# Side-chain requirements at the interface of a nanobody with a histidine triad protein

The starting design is a nanobody (VHH) of 122 residues, directed against a histidine triad nucleotide-binding protein from Bdellovibrionota. How it sits on this target is unresolved, since modelling gives it no reliable placement. All structures and binding effects described here are computed, and none is measured.

Target sequence: MDCIFCKIVAGQIPSPRLYEDANTIVIRDVSPQSKHHFLVLPKKHVASLADLFANEAEGRGVMGDLFSAANAVAKQEGLLTAGFRSVINTGADGGQTVFHLHLHVLGGQKMKGTFA

Starting nanobody sequence: QVQLAESGGGLVQAGGSLRLSCAASGRTSSLFGMGWFRQAPGKERDFVAGISVEDGGTYYADSVKGRFTITRDNYKNTLYLQMDSLKPEDTAVYYCKGWYVDRARPEIGEVWGQGTLVTVSS

Here is the predicted structure of the unmutated complex.
Amino acid sequence: MDCIFCKIVAGQIPSPRLYEDANTIVIRDVSPQSKHHFLVLPKKHVASLADLFANEAEGRGVMGDLFSAANAVAKQEGLLTAGFRSVINTGADGGQTVFHLHLHVLGGQKMKGTFA
Amino acid sequence: QVQLAESGGGLVQAGGSLRLSCAASGRTSSLFGMGWFRQAPGKERDFVAGISVEDGGTYYADSVKGRFTITRDNYKNTLYLQMDSLKPEDTAVYYCKGWYVDRARPEIGEVWGQGTLVTVSS
């Protein structure tokens, strides 16, 4: 598969894993937009949030997995007290450029108040 | 620009060892990962091993775990692959690969070396 995140999941692109369990990994964004910028991804390839929810039960499970991992890494990195921002971009208008579902976690600094 | 140059390939008998080197030059500070791939005749390039520049974490294909060791010398900007307990199926051209961040866009850039041939005789 010609997906960059699938290659990272398979270990074919070396990226430090801040967290890993049976279904989920967390890595650092190589072009961070804040002091801490993590990407939380399912190991299984699914293109987007919208594609995921073609199956409701699977969708709910995966969202639980992603946000559980995000919070675990935020705790490890000391972001729980000051806070962090969680973002999923969906589709072209949502700013998605890699079509393997991933959750951005941004923190370590004050976030801008604007969303577009 | 990053350039990669491999060396250390050759002919070795099964059970033997070789050490491959990959010297990186140019804008090596943009690299975030390096690794080794191999291509047997008539096959696609397959991942062998990788190392993260940031934390030194290593990654291996299942077929080489326990036999191959990837290391990197940060001061010499040189990547190594120690290959032990070599088997005839390890025969391939071995390529060094680097991953870097493209400043113009948040994309992963890739660079390859020229390759070095490893032949393992039975």
């Amino acid at each position: 598969m010609d997906c960059i995140f699938c290659k990272i999941v398979a270990g074919q692109i070396p990226s430090p894993r801040l967290y890993e369990d049976a279904n989920t990994i967390v890595i650092r964004d190589v072009s961070p937009q804040s002091k801490h910028h993590f990407l939380v991804l399912p190991k299984k390839h699914v293109a987007s949030l919208a594609d995921l929810f073609a199956n409701e039960a699977e969708g709910r499970g995966v969202m639980g997995d992603l946000f559980s991992a995000a919070n675990a890494v935020a705790k490890q990195e000391g972001l729980l007290t000051a806070g962090f921002r969680s973002v999923i971009n969906t589709g072209a208008d949502g700013g998605q450029t890699v079509f393997h579902l991933h959750l951005h976690v941004l923190g370590g600094q004050k976030m801008k108040g604007t969303f577009a | 620009q990053v350039q990669l140059a491999e060396s250390g390939g050759g002919l070795v008998q099964a059970g033997g060892s070789l050490r491959l080197s990959c010297a990186a030059s140019g804008r090596t500070s943009s690299l975030f990962g390096m690794g080794w791939f191999r291509q047997a005749p008539g096959k696609e390039r397959d991942f062998v091993a990788g190392i993260s520049v940031e934390d030194g974490g290593t990654y291996y294909a299942d077929s080489v775990k326990g036999r191959f060791t990837i290391t990197r010398d940060n001061y010499k900007n040189t990547l190594y692959l120690q290959m032990d307990s070599l088997k005839p199926e390890d025969t391939a051209v071995y390529y060094c690969k680097g991953w870097y961040v493209d400043r113009a866009r948040p994309e992963i850039g890739e660079v390859w070396g020229q390759g070095t041939l490893v032949t393992v005789s039975s």

Residues are numbered sequentially along each chain, without an antibody numbering scheme. All substitutions are in the binder. Each variant is built on and compared with the baseline, the best design up to that point.

## The CDR1 and CDR2 surface

The first variant, M34V, replaces a flexible methionine in CDR1 with a shorter, branched valine. With the binder unplaced, M34 has no assignable target contact. Against the target, M34V makes for an essentially unchanged binder in the prediction, and the starting design remains the baseline. The variant is also unplaced, so contacts offer no explanation.

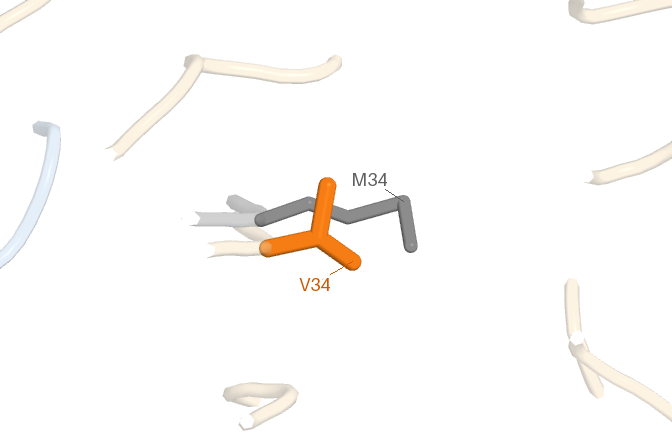
Close-up of M34V, with the old side chain in gray and the new one in orange; target residues, blue in these close-ups, are too distant to appear here. Throughout, dashed lines are the polar contacts of just the one model drawn; the discussion ignores those that don't recur across predictions.

G57R and Y59F together add a long, charged side chain to CDR2 and remove a hydroxyl from a nearby ring. Neither original residue has a known partner. If the binder is given both, it is predicted to bind the target better, and this variant becomes the baseline. A defined pose emerges, with R57 lying against target R17 and F59 against target G11, P14 and R17. Glycine, proline and the aliphatic stem of arginine plausibly suit a nonpolar ring, while R57 adds surface that glycine cannot offer. The gain belongs to the pair, as neither substitution is tested alone.

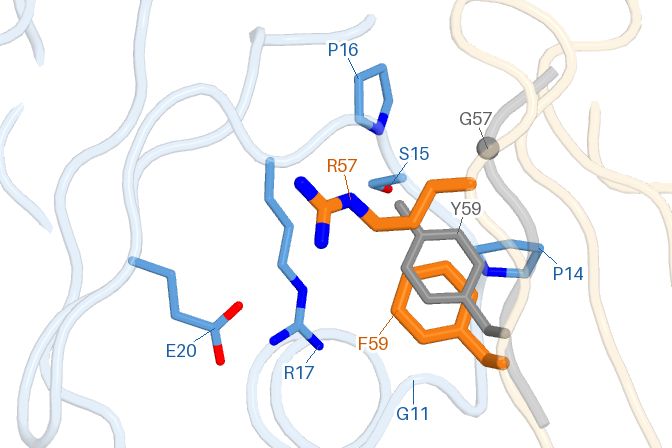
Close-up of G57R and Y59F with target G11, P14, S15, P16, R17 and E20.

E54Q neutralizes a CDR2 glutamate that rests on target P16 and forms a salt bridge with target R28. If the binder takes on E54Q, its engagement with the target is expected to be impaired, so E54 stays. The variant has no dependable pose. Because glutamine keeps nearly the same shape, the missing negative charge is the likely cause in this baseline.

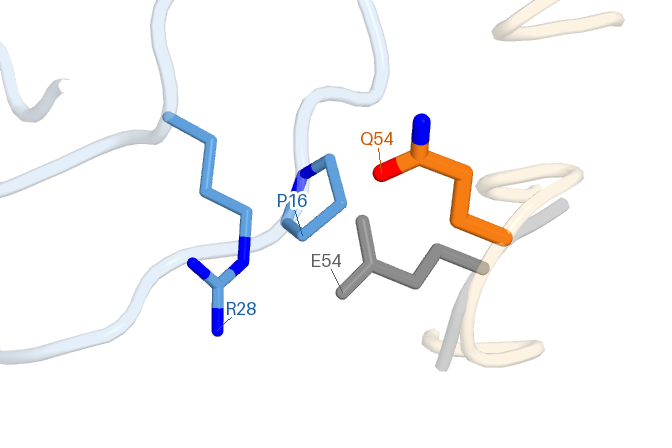
Close-up of E54Q with target P16 and R28.

G33Y puts a large aromatic side chain in CDR1, where glycine only grazes target P14. Predicted affinity falls far below the baseline, and the glycine is kept. The binder can no longer be placed with confidence. The target loop probably passes too close to leave room for tyrosine, although the CDR1 backbone may also depend on glycine's flexibility.

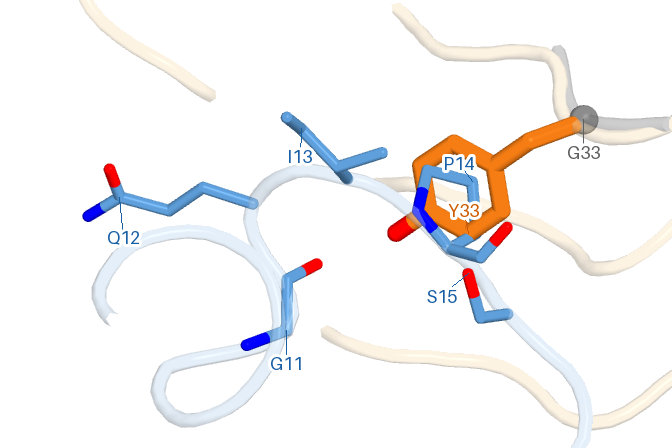
Close-up of G33Y, laid onto the baseline pose, with target residues G11 through S15.

E54S and R57N exchange two charged CDR2 residues for shorter, neutral ones. In the baseline, E54 meets target P16 and R28, and R57 meets target R17. Against the target, the pair makes for a much worse predicted binder and is set aside. No reliable pose remains. Serine cannot form the salt bridge, consistent with the E54Q result, and asparagine has less reach than arginine, but their shares of the loss cannot be separated.

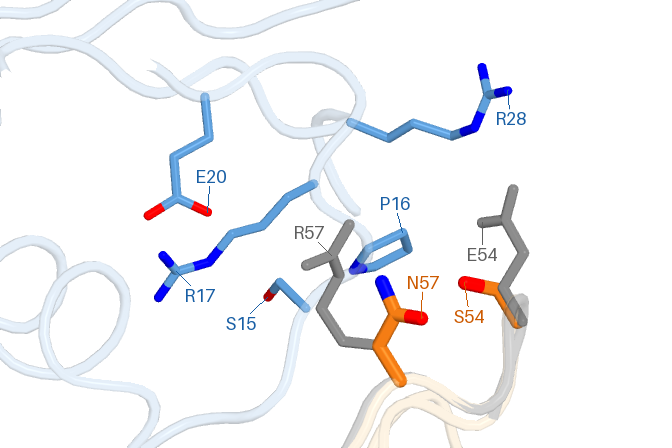
Close-up of E54S and R57N, laid onto the baseline pose, with target S15, P16, R17, E20 and R28.

## CDR3 and its relation to CDR2

R103W introduces a bulky indole in CDR3, replacing an arginine that has no consistent contact with the target. If the binder is given R103W, it will likely bind the target far worse, and R103 is retained. The complex loses its defined pose, which the contacts do not explain. An effect on the shape of CDR3 is one possibility.

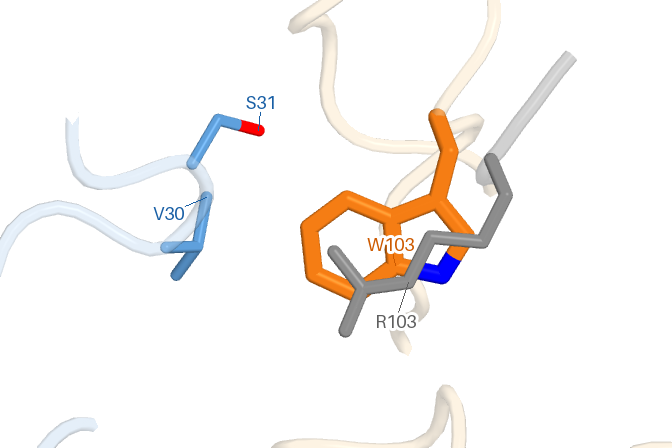
Close-up of R103W with target V30 and S31.

F59M trades the CDR2 ring that covers target G11, P14 and R17 for a flexible hydrophobic chain. With this substitution, modelled engagement with the target is impaired, so F59 stays. The placement of the binder becomes uncertain. Hydrophobicity alone appears insufficient here, and a flat, rigid ring probably fits this stretch of the target better.

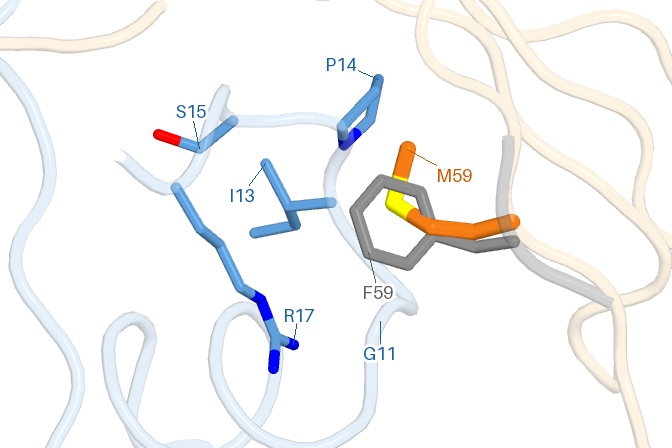
Close-up of F59M with target G11, I13, P14, S15 and R17.

P106R replaces a CDR3 proline that makes only glancing contact with target S31. Predicted affinity improves greatly over the baseline, and the variant takes its place. R106 lies against S31 and forms a hydrogen bond with it. The interface also shifts elsewhere: binder F32 gains contact with target S15, binder D55 gains a hydrogen bond to the backbone of target R17, and the salt bridge from binder E54 to target R28 disappears.

The benefit may come both from arginine's reach toward a polar partner and from freeing the backbone of proline's constraint. The result also suggests that the E54 salt bridge is dispensable once the binder settles into this arrangement.

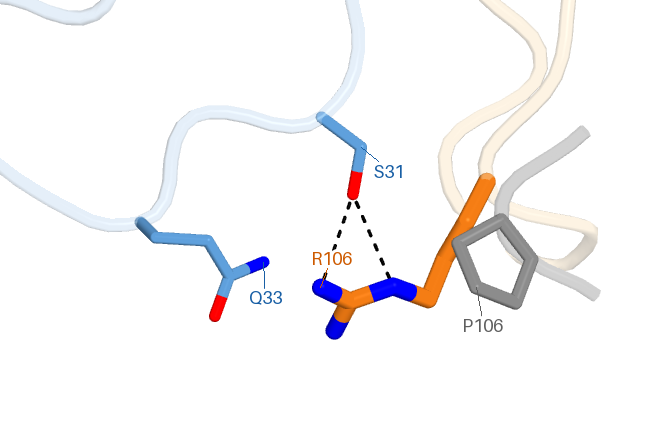
Close-up of P106R with target S31 and Q33.

I108V removes one carbon from a CDR3 isoleucine that leans on target V30. Against the target, I108V makes for a far worse binder in the model, and I108 is kept. The valine touches target I4 instead of V30. Binder F32 loses its contact with target S15, and the hydrogen bonds of binder D55 and R106 are both lost. The full length of isoleucine seems to hold CDR3 in a position on which distant contacts depend.

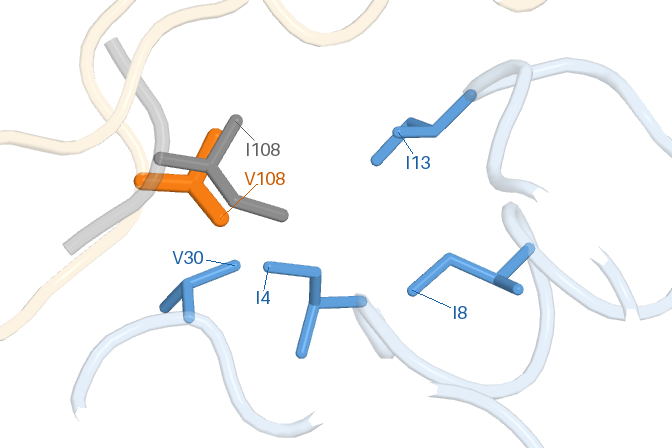
Close-up of I108V with target I4, I8, I13 and V30.

D55N turns a CDR2 carboxylate into an amide. The aspartate touches target P16 and hydrogen-bonds to the backbone of target R17. If the binder is given D55N, it will likely bind the target much worse, so the baseline stands. N55 still touches P16 but lacks the backbone bond, and binder R106 loses its hydrogen bond to target S31. The salt bridge between binder E54 and target R28 returns without making up the loss. A charged carboxylate is probably the better acceptor for a backbone NH at this site.

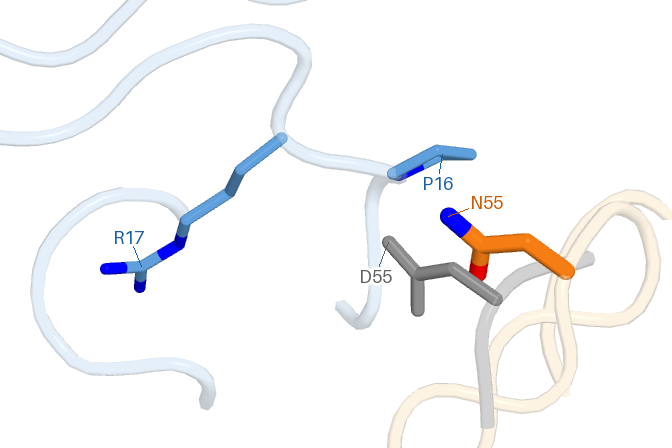
Close-up of D55N with target P16 and R17.

## Side chains around the target's G11 to R17 loop

S52F and F59M are combined in CDR2. S52 lightly brushes target P14, S15 and P16, while F59 covers target G11, P14 and R17. If the binder takes on both, its engagement with the target will likely be severely impaired, and neither is carried forward. The variant has no settled pose. F59M is unfavorable alone on an earlier baseline, and a phenylalanine at 52 may additionally crowd the target loop, but S52F is never isolated.

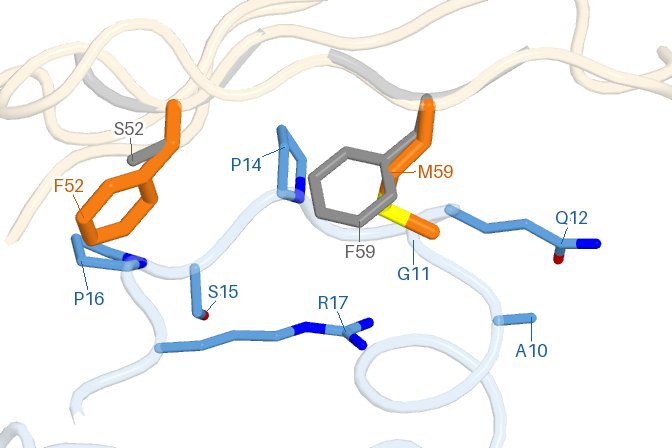
Close-up of S52F and F59M, laid onto the baseline pose, with target A10, G11, Q12 and P14 through R17.

I108T places a small, hydroxyl-bearing residue where the CDR3 isoleucine meets target V30. Computed affinity is greatly diminished relative to the baseline, which keeps I108. The model no longer places the binder reliably. Threonine shares valine's short reach and adds polarity beside a nonpolar partner, so both results point to a need for enough hydrophobic bulk.

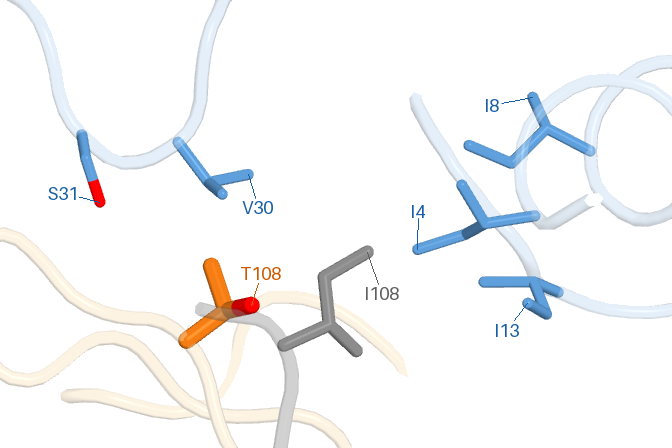
Close-up of I108T with target I4, I8, I13, V30 and S31.

F32N substitutes a small amide for the CDR1 ring that rests across target I13, S15 and P16. Against the target, F32N is predicted to make a much worse binder, and F32 stays. The defined pose is lost. Asparagine presumably cannot cover the nonpolar surfaces of I13 and P16, and its amide would be costly to bury against them.

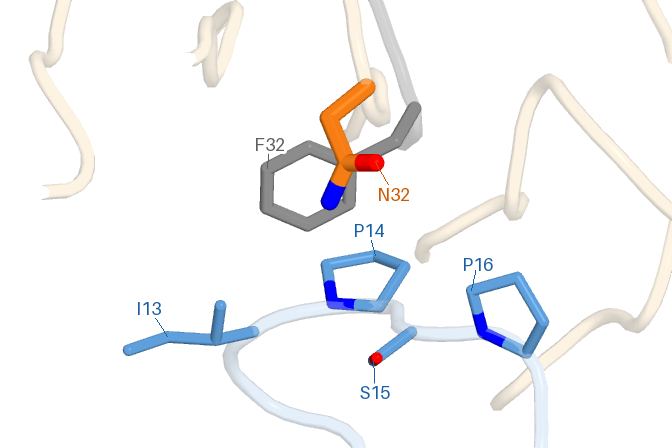
Close-up of F32N with target I13, P14, S15 and P16.

R57W replaces a CDR2 arginine that, in the current baseline, runs alongside target R17 despite their like charges and forms a salt bridge with target E20. If the binder is given R57W, it is expected to bind the target far worse, so R57 remains. No trustworthy pose is found. Tryptophan removes the repulsion and could in principle stack on R17, but it cannot pair with E20. Length, flexibility and positive charge therefore seem to matter more than bulk, a reading also compatible with the variant containing R57N.

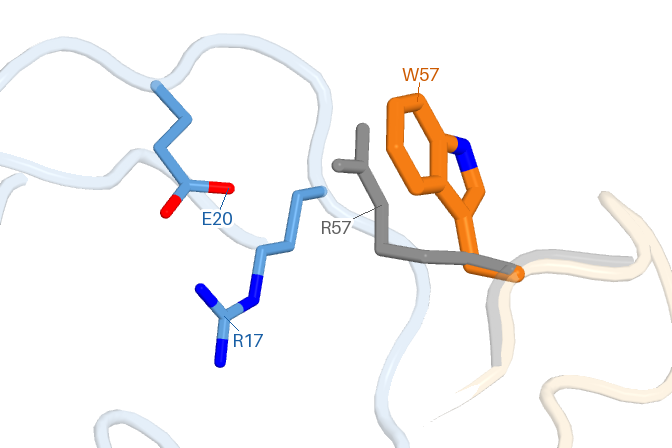
Close-up of R57W, laid onto the baseline pose, with target R17 and E20.

W99F reduces the size of an aromatic residue in CDR3 that contacts target Q12, I13 and P14. If the binder takes on W99F, its engagement with the target will likely be greatly enhanced, and this variant becomes the baseline. F99 keeps I13 and P14 and gives up Q12. At the same time, binder F32 reaches target P14 and binder I108 reaches target I13. The smaller ring apparently lets its neighbors close around this hydrophobic part of the loop.

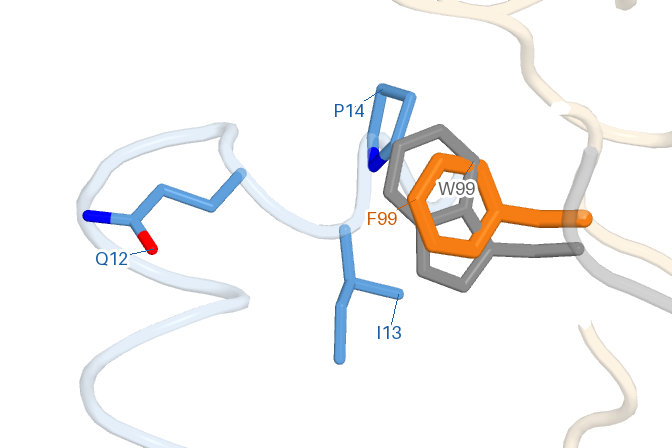
Close-up of W99F with target Q12, I13 and P14.

G50Q and F99P add a side chain to CDR2 and remove a ring from CDR3. G50 only skims target G11, whereas F99 sits on target I13 and P14. Predicted affinity drops far below the baseline, which is retained. The variant cannot be placed with confidence. Glutamine may crowd the target loop, and proline both gives up the aromatic surface and constrains the backbone, so either substitution could be responsible.

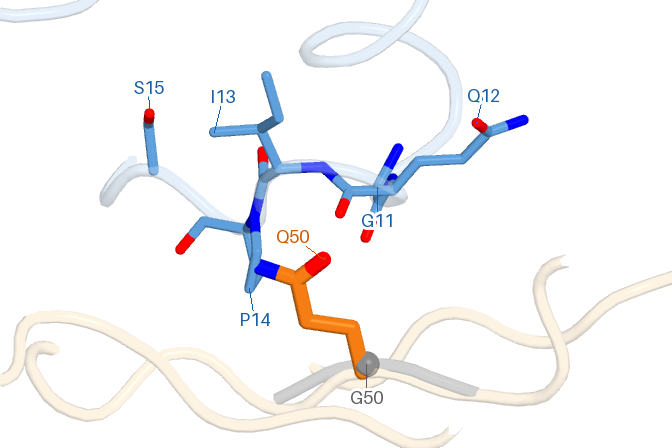
Close-up of G50Q and F99P, laid onto the baseline pose, with target residues G11 through S15.

## The assembled interface

The best design overall carries G57R, Y59F, W99F and P106R. It is predicted to bind far better than the starting design, and its modelled interface is well defined.

Final nanobody sequence: QVQLAESGGGLVQAGGSLRLSCAASGRTSSLFGMGWFRQAPGKERDFVAGISVEDGRTFYADSVKGRFTITRDNYKNTLYLQMDSLKPEDTAVYYCKGFYVDRARREIGEVWGQGTLVTVSS

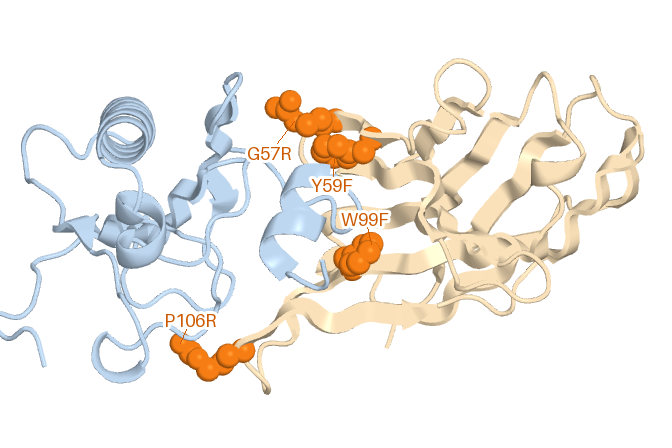
The whole final complex, with the target in pale blue, the binder in pale orange and the side chains that differ from the start as orange spheres.

The predictions favor a binder that encloses the target's G11 to R17 loop with aromatic side chains of moderate size. Binder F32 and F99 meet at target I13 and P14, and F59 covers target G11, P14 and R17. Phenylalanine is preferred over asparagine at 32, methionine at 59 and tryptophan at 99. A full-length isoleucine at 108 spans target I13 and V30. Framework F47, against target G11 and Q12, and binder V101, against target V30, extend this surface, although neither is varied.

Around that core, the favored residues are charged. Aspartate at 55 bonds to the backbone of target R17, arginine at 57 pairs with target E20, and arginine at 106 reaches target S31, though its hydrogen bond is not evident in the final model. Glutamate remains the preferred residue among those tried at 54, where it rests on target P16 without the earlier salt bridge.

The predictions argue against neutralizing 54 or 55, shortening 108, or placing tryptophan at 57 or 103. They also discourage bulk where the binder passes close to the target loop, most clearly at 33 and more tentatively at 50 and 52, which change only in combination with other substitutions.